The target is an HTH cro/C1-type domain-containing protein, possibly one domain of it.

Target sequence: MTLATRLKERRKELKMTQVTLAELTGVSQQAINRIESGVISRPRYLLEISVALDCDPNWLLHGSQNDKKA

Starting nanobody, numbered sequentially along the chain: QVQLVESGGGLVQPGGSLRLSCAASGSSRLIAIMGWYRQAPGKQRELVAHITFVLRARYADSVKGRFTISRDNAKNTVYLQMNSLKPEDTAVYYCNEGRGSNYDGDYGGPGLARSWGQGTQVTVSS

Predicted complex (target, then binder):
């Protein structure tokens, strides 16, 4: 499972739109879409995204044996 | 920028209750983490509770089970319901934006505020 998939699935789990995530993080909705589609493999705003999604930034970036989404 | 206005403080007896409110206004940006902090005379400001945009709440051990944080995202407002108040809860209470992600759920501290308001005084005394 990739960062793109983990981010998208966590956002959908929270029933959050890309627009809302963008507003919470200060990035554009286009940037969120590019991350979720796999165009961007190393996003610059990982910490802000993890805060908005209430999850562990290490899990978001790498996955984990101990799933610590929040 | 974002302006935060606290209200709801007052004088109560031990065992009493108060409900604090904090409205954010100004910028249209959504706020990912809102928190309540307090500062007693001669002490450093400390985190009391915080709540994320998805309504996950975390509490300092000293208030867990007695205080409840909630937020209304539509009104950009955060609340603190304080029950079973004790004299050691006496402090000026502030709300502010939380910053950073903490793997163990500890967000923000005294140095993370964008700006601090006047706060609202809570006094628990016989």
């Amino acid at each position: 499972m990739t960062l793109a998939t983990r981010l998208k699935e966590r956002r959908k789990e929270l029933k959050m739109t890309q627009v809302t995530l963008a507003e919470l993080t200060g990035v554009s909705q286009q940037a969120i879409n590019r991350i979720e589609s796999g165009v961007i493999s190393r996003p610059r705003y990982l910490l802000e995204i993890s805060v908005a999604l209430d999850c562990d930034p290490n899990w978001l970036l790498h996955g984990s044996q101990n799933d610590k989404k929040a | 920028q974002v302006q935060l206005v606290e209200s709801g403080g007052g004088l109560v007896q031990p065992g009493g209750s108060l409900r604090l409110s904090c409205a954010a206004s100004g910028s249209s940006r959504l706020i990912a983490i809102m928190g309540w902090y307090r500062q007693a005379p001669g002490k450093q400001r400390e985190l009391v509770a915080h709540i994320t945009f998805v309504l996950r709440a975390r509490y300092a051990d000293s208030v867990k089970g007695r205080f409840t944080i909630s937020r209304d995202n539509a009104k950009n407002t955060v609340y603190l319901q304080m029950n079973s108040l004790k004299p050691e809860d006496t402090a000026v209470y502030y709300c502010n934006e939380g910053r950073g992600s903490n793997y163990d759920g500890d967000y923000g501290g005294p140095g993370l505020a964008r700006s601090w308001g006047q706060g609202t005084q809570v006094t628990v005394s016989s």

Every structure and outcome here is computed, and none has been measured.

## Design 1

Edited by Arg29Lys + Arg58Lys, the binder is predicted to bind about as strongly as the starting design, which remains the running best. Arg29 in CDR1 only grazes the target's Glu23 and Leu24, and Arg58 in CDR2 its Asp54. The lysines touch even less but keep the charge, so little seems to be at stake.

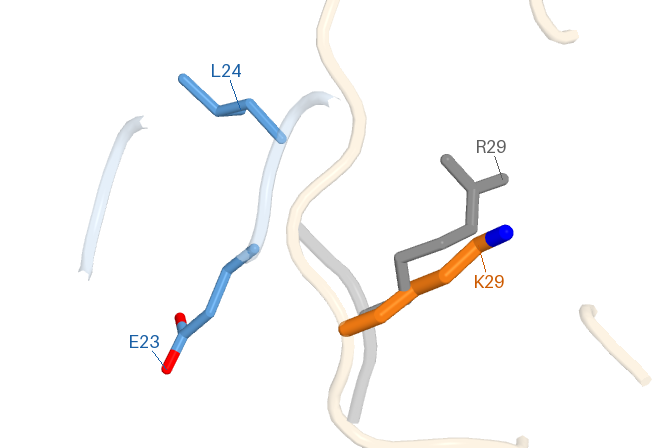
Arg29Lys beside the target's Glu23 and Leu24, with the old side chain gray, the new one orange and target residues blue. Only one of the repeated predictions is pictured each time, with dashes for its possible hydrogen bonds; the discussion ignores those that don't recur across predictions.

## Design 2

For Gly100Ser + Tyr103Lys in CDR3, predicted binding is roughly level with the running best, which stays. Ser100, like the glycine, merely brushes the target's Val51. Lys103 gives up the tyrosine's packing on the target's Asp56 and Lys68, suggesting that this contact is dispensable.

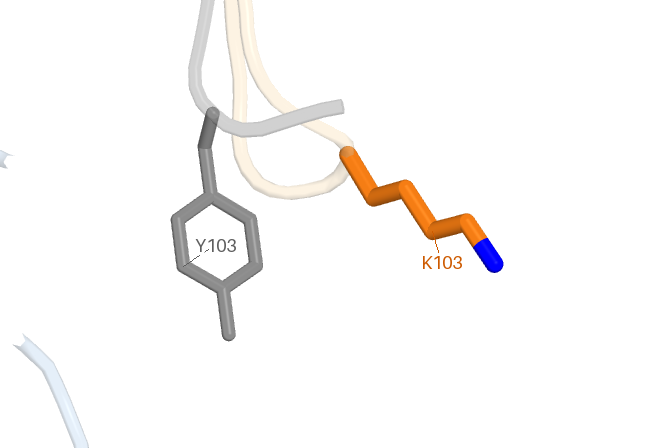
Tyr103Lys, with no target residue close enough to draw.

## Design 3

Compared with the running best, the binder carrying Arg29Ile + Ser101Val + Tyr107Asp loses predicted affinity and is dropped. Arg29 lightly touches the target, Ser101 skims its surface around Leu47 and Val51, and Tyr107 makes no lasting contact. The variant has no reliable pose, and such faint contacts do not explain why.

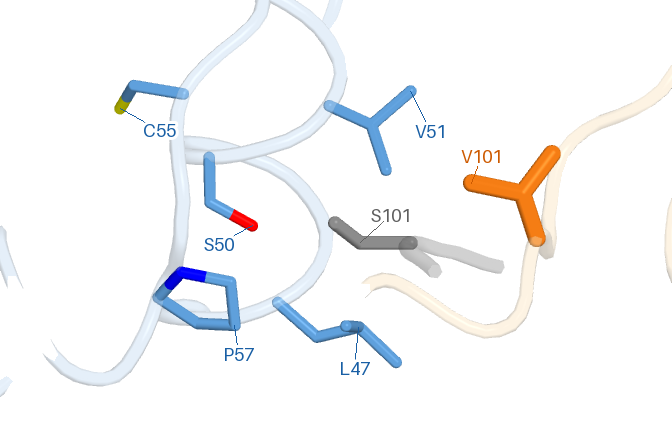
Ser101Val laid onto the earlier pose, near the target's Leu47, Ser50, Val51, Cys55 and Pro57.

## Design 4

The modelled interface after Ala32Tyr + Phe53Val is less stable, and neither swap is kept. Ala32 in CDR1 sits near the target's Leu24, Val51 and Ala52, while Phe53 in CDR2 rests on its helical Thr20 and Leu24. No convincing pose emerges. Tyrosine may crowd the first site, or valine may underfill the second.

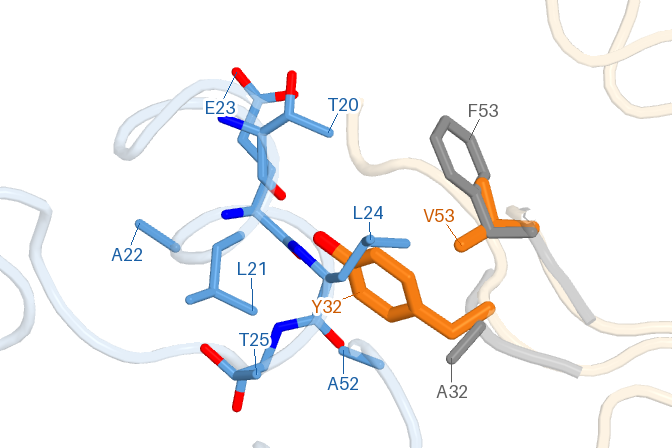
Ala32Tyr + Phe53Val laid onto the earlier pose, by the target's Thr20 to Thr25 and Ala52.

## Design 5

With Ala32Leu + Tyr103Ala, the binder is expected to bind less strongly, so the running best stands. The pose again becomes uncertain. Since design 2 tolerates losing Tyr103, I suspect Leu32: it matches the nearby hydrophobic surface chemically, but may not fit.

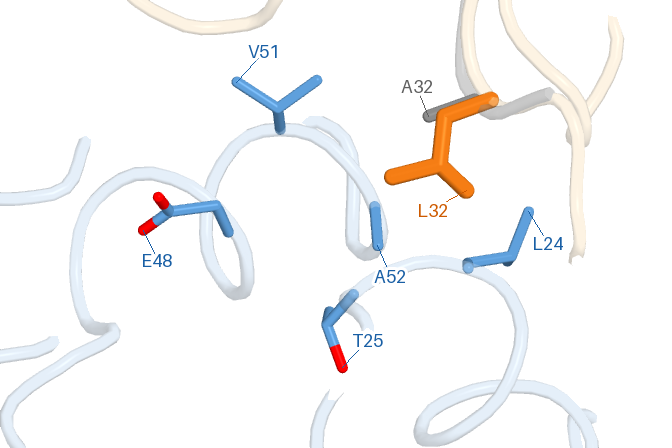
Ala32Leu laid onto the earlier pose, near the target's Leu24, Val51 and Ala52.

## Design 6

Thr52Asp + Tyr107Gly gives a large predicted loss and is discarded. Thr52 in CDR2 lies just against the target's Asp54, so an aspartate there could bring two negative charges together. The variant cannot be placed with confidence, however, and Gly107 might also loosen CDR3.

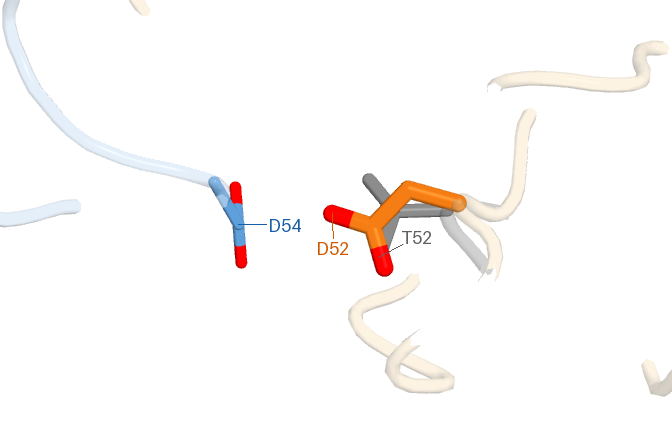
Thr52Asp laid onto the earlier pose, beside the target's Asp54.

## Design 7

The binder carrying Arg58Lys + Tyr103Met gains predicted affinity and becomes the running best. Neither new side chain holds a steady contact, but the binder's Arg99 now packs against the target's Thr25. Lys58 brings no gain in design 1, which hints at Met103 or the combination, perhaps acting by letting CDR3 settle differently.

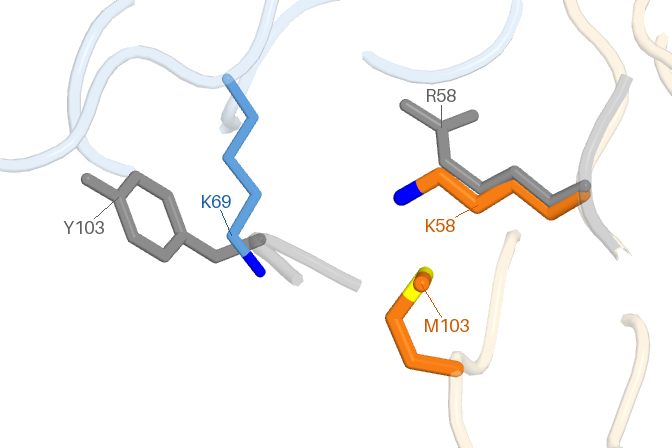
Arg58Lys + Tyr103Met, with the target's Lys69.

## Design 8

After Arg56Gly + Met103Tyr, the modelled interface is much less stable, and design 7 stays. Arg56 in CDR2 forms a salt bridge with the target's Asp54, which glycine cannot replace, and the variant has no dependable pose. That bridge may matter in this setting, but the other swap also undoes part of the last gain.

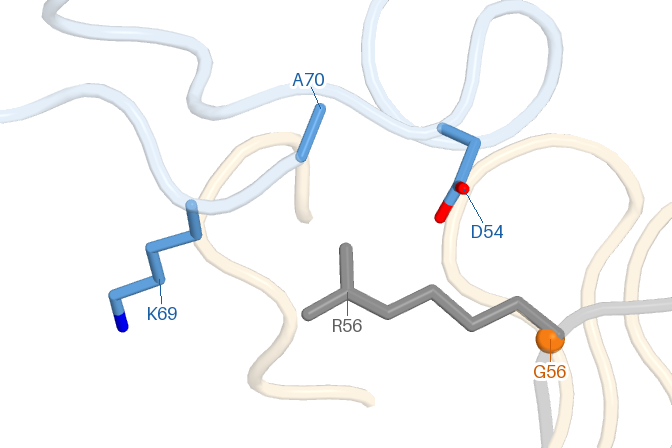
Arg56Gly laid onto the earlier pose, near the target's Asp54, Lys69 and Ala70.

## Design 9

Edited by Leu30Gly + Ser101Arg, the binder should bind less strongly according to the prediction, and the pair is dropped. Leu30 in CDR1 lies across the target's Thr20, Glu23 and Leu24, whereas glycine hardly reaches them. Arg101, like the serine, finds no steady partner. The binder's Arg29 picks up Glu23, apparently too little to offset the lost packing.

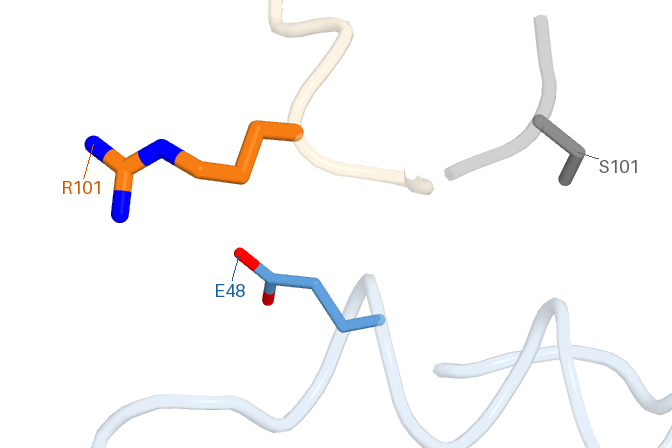
Ser101Arg, with the target's Glu48.

## Design 10

For Ala32Leu + Arg99His, the result is a large predicted loss, leaving design 7 in place. Ala32 now nestles against the target's Leu24. Arg99 hydrogen-bonds to that leucine's backbone and packs along Thr25, Gly26 and Glu48. Histidine probably lacks the reach and leucine the room, though without a trustworthy pose I cannot separate them.

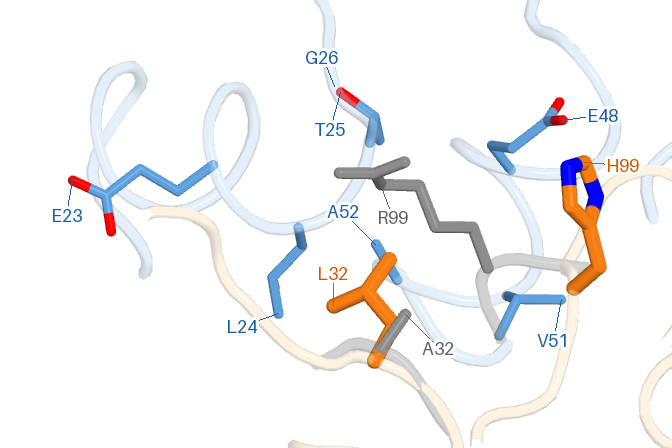
Ala32Leu + Arg99His laid onto the earlier pose, near the target's Glu23 to Gly26 and Glu48.

## Design 11

Against the running best, Arg56Lys + Arg99Trp + Gly100Val lowers predicted affinity and is not kept. Lys56 preserves the salt bridge to the target's Asp54, while Val100 and Met103 gain packing on its Val51 and Pro57, respectively. Trp99 loses all the arginine's steady contacts, including the backbone hydrogen bond, making it the likeliest cause.

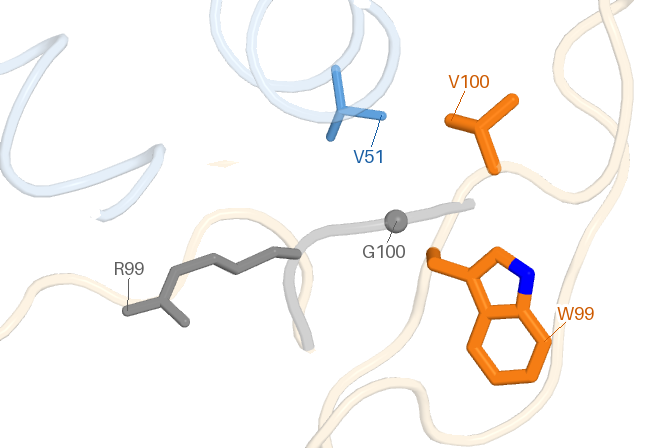
Arg99Trp + Gly100Val, with the target's Val51.

## Design 12

The modelled interface after Thr52Arg + Arg56Ser is more stable, making this the running best. Arg52 takes over the salt bridge to the target's Asp54, and Ser56 hydrogen-bonds to the same residue, plausibly satisfying the carboxylate more fully. The binder's Lys58 also gains a hydrogen bond to the backbone of the target's Ala70, although Arg99 slips off Thr25.

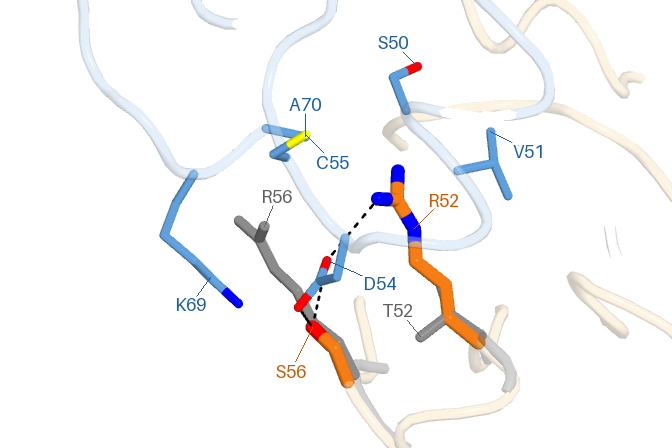
Thr52Arg + Arg56Ser around the target's Asp54, with Val51 and Ala70.

## Design 13

With Arg52Lys + Phe53Leu + Ser101Lys, the binder is predicted to bind far less strongly, and design 12 stays. No clear pose results. Lysine may imitate the arginine's bridge to the target's Asp54 poorly, and leucine may cover its Thr20 and Leu24 less well than the ring. Lys101 could also contribute.

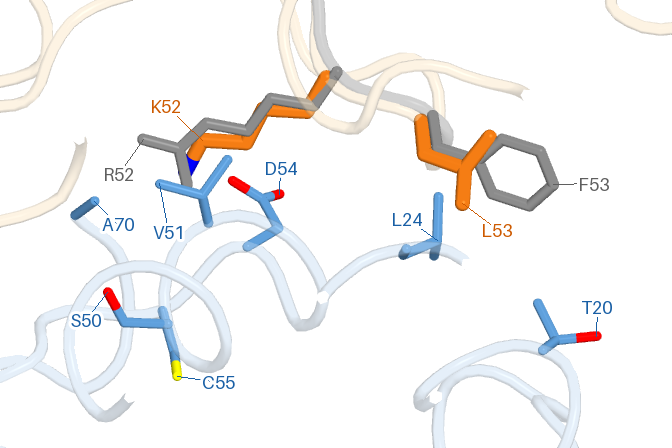
Arg52Lys + Phe53Leu laid onto the earlier pose, near the target's Thr20, Leu24 and Asp54.

## Design 14

Ala32Trp + Arg52Ile produces a large predicted loss and is discarded. Isoleucine cannot form a salt bridge with the target's Asp54, and tryptophan brings great bulk where alanine already meets its Leu24. As with the other enlargements of Ala32, the pose is unresolved, which fits a tight site without proving one.

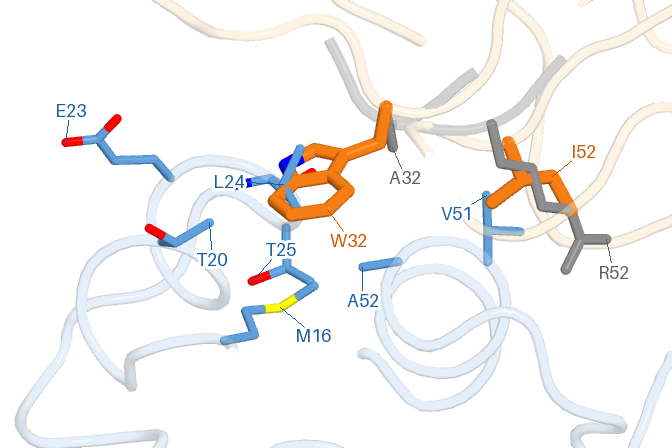
Ala32Trp + Arg52Ile laid onto the earlier pose, near the target's Leu24, Val51 and Ala52.

## Design 15

The binder carrying Arg52Thr + Ser101Arg shows higher predicted affinity and becomes the running best. Thr52 surrenders the bridge to the target's Asp54, and the bond from Lys58 goes too. But Arg101 stretches over the target's Leu47, Ser50, Val51 and Pro57, hydrogen-bonding to Ser50 and the Cys55 backbone. Arg99 regains Thr25, and Met103 reaches Leu47. These CDR3 contacts probably outweigh the losses. Arg101 finds no such seat in design 9, so its value seems to depend on context.

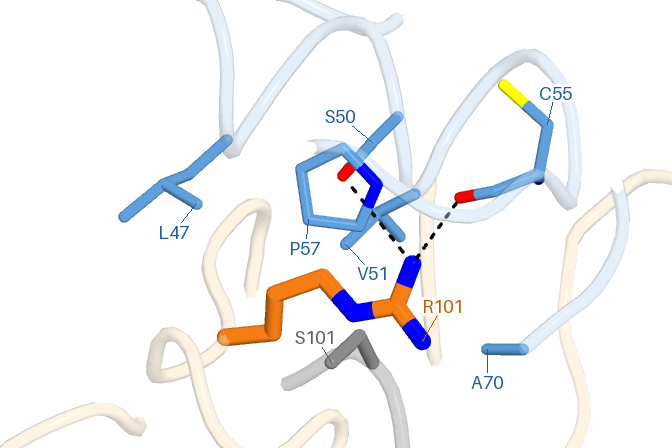
Ser101Arg by the target's Leu47, Ser50, Val51, Cys55 and Pro57.

## Design 16

After Ile33Ser + Arg99Lys, the modelled interface is much less stable, so design 15 stands. Serine removes the hydrophobic bulk that Ile33 in CDR1 sets against the target's Val51. Lysine keeps the charge of Arg99 but may miss its hydrogen bond to the target's Leu24 backbone. With no credible pose, either could be responsible.

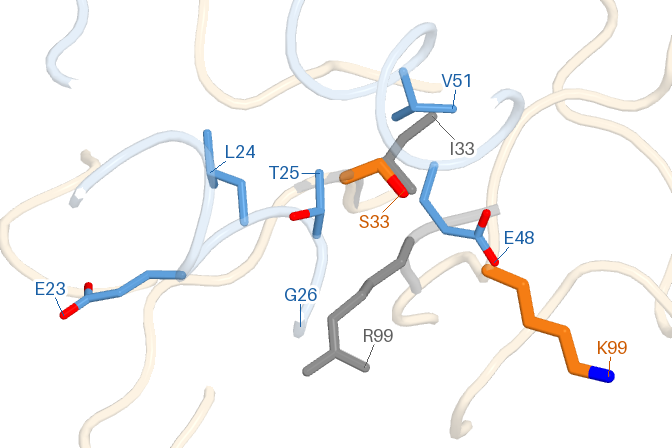
Ile33Ser + Arg99Lys laid onto the earlier pose, near the target's Leu24, Thr25 and Val51.

## Design 17

Edited by Leu30Gly + Leu55Gly + Met103Phe, the binder is expected to bind far less strongly and is set aside. Gly30 again gives up packing on the target's helix around Leu24. Phe103 loses the methionine's hold on the target's Leu47 and Pro57, and Arg101 leaves Leu47 too. Position 55 has no steady contact either way, so the other swaps look more culpable.

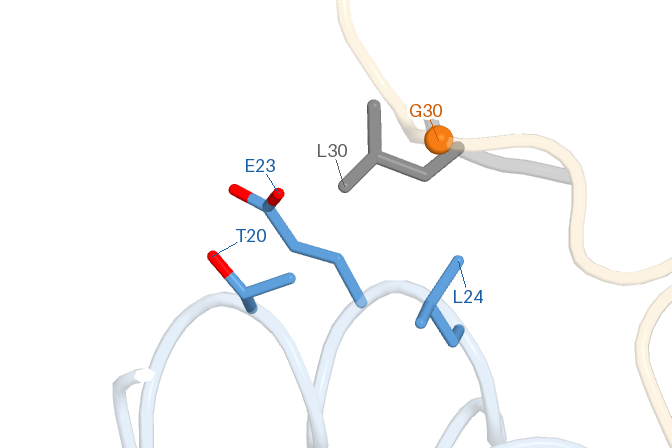
Leu30Gly beside the target's Thr20, Glu23 and Leu24.

## Design 18

For Leu55Gly + Ser56Gly + Asp104Tyr, the result is a predicted gain and a new running best. Positions 55 and 104 make no steady contact before or after, and Gly56 loses the hydrogen bond to the target's Asp54. Thr52 now packs on Asp54, and Lys58 recovers the Ala70 backbone. Meanwhile Arg101 loses Val51 and its Cys55 bond, and Met103 leaves Leu47. The glycines may let CDR2 reseat, but these contacts do not clearly account for the gain.

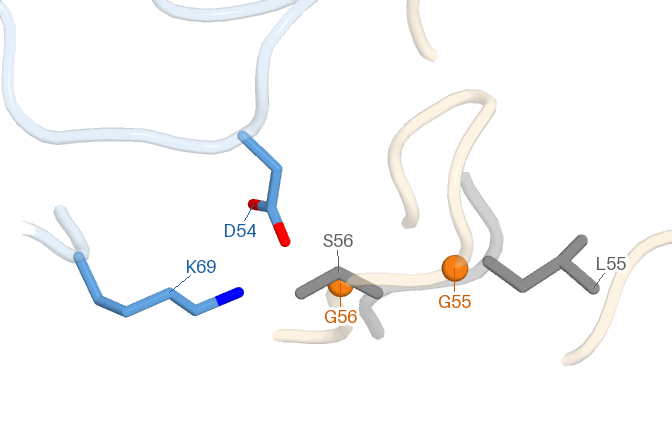
Leu55Gly + Ser56Gly near the target's Asp54 and Lys69.

## The overall best

Design 18 is the overall best, with a confidently modelled interface and much stronger predicted binding than the start. It carries Leu55Gly + Arg56Gly + Arg58Lys + Ser101Arg + Tyr103Met + Asp104Tyr.

Final sequence: QVQLVESGGGLVQPGGSLRLSCAASGSSRLIAIMGWYRQAPGKQRELVAHITFVGGAKYADSVKGRFTISRDNAKNTVYLQMNSLKPEDTAVYYCNEGRGRNMYGDYGGPGLARSWGQGTQVTVSS

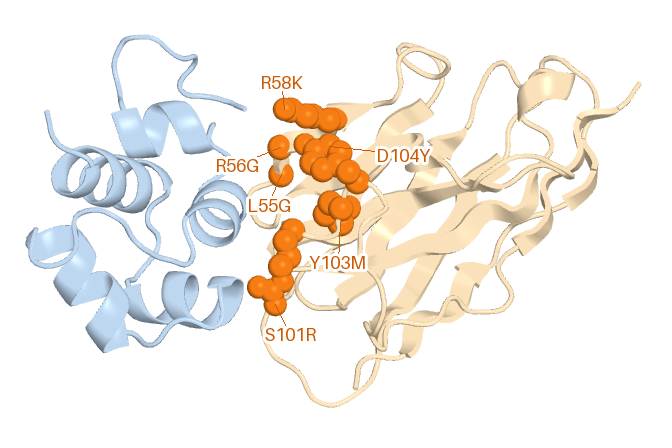
The final complex, target pale blue and binder pale orange, with side chains that differ from the start as orange spheres.

## What this target wants

The predictions favor hydrophobic cover on the target's helices. The binder's Leu30, Ala32 and Phe53 gather around the target's Leu24, with the Leu30 backbone also hydrogen-bonding to Glu23. Ile33 covers the target's Val51, and Val54 meets its Leu14 and Asp54.

In CDR3 they favor long, basic side chains. Arg99 lies on the target's Thr25 and Glu48, while Arg101 ends up packed on Leu47 and salt-bridged to Glu48. Methionine at 103 accompanies the gains, possibly indirectly. The target's Asp54 is accommodated by a salt bridge in some settings and by Thr52 packing in others, with Lys58 able to bond to the Ala70 backbone nearby.

The predictions argue against enlarging Ala32, shrinking Leu30, Ile33 or Phe53, replacing Arg99, or placing an acid at binder position 52. Every swap was tested alongside others, so these preferences remain inferences.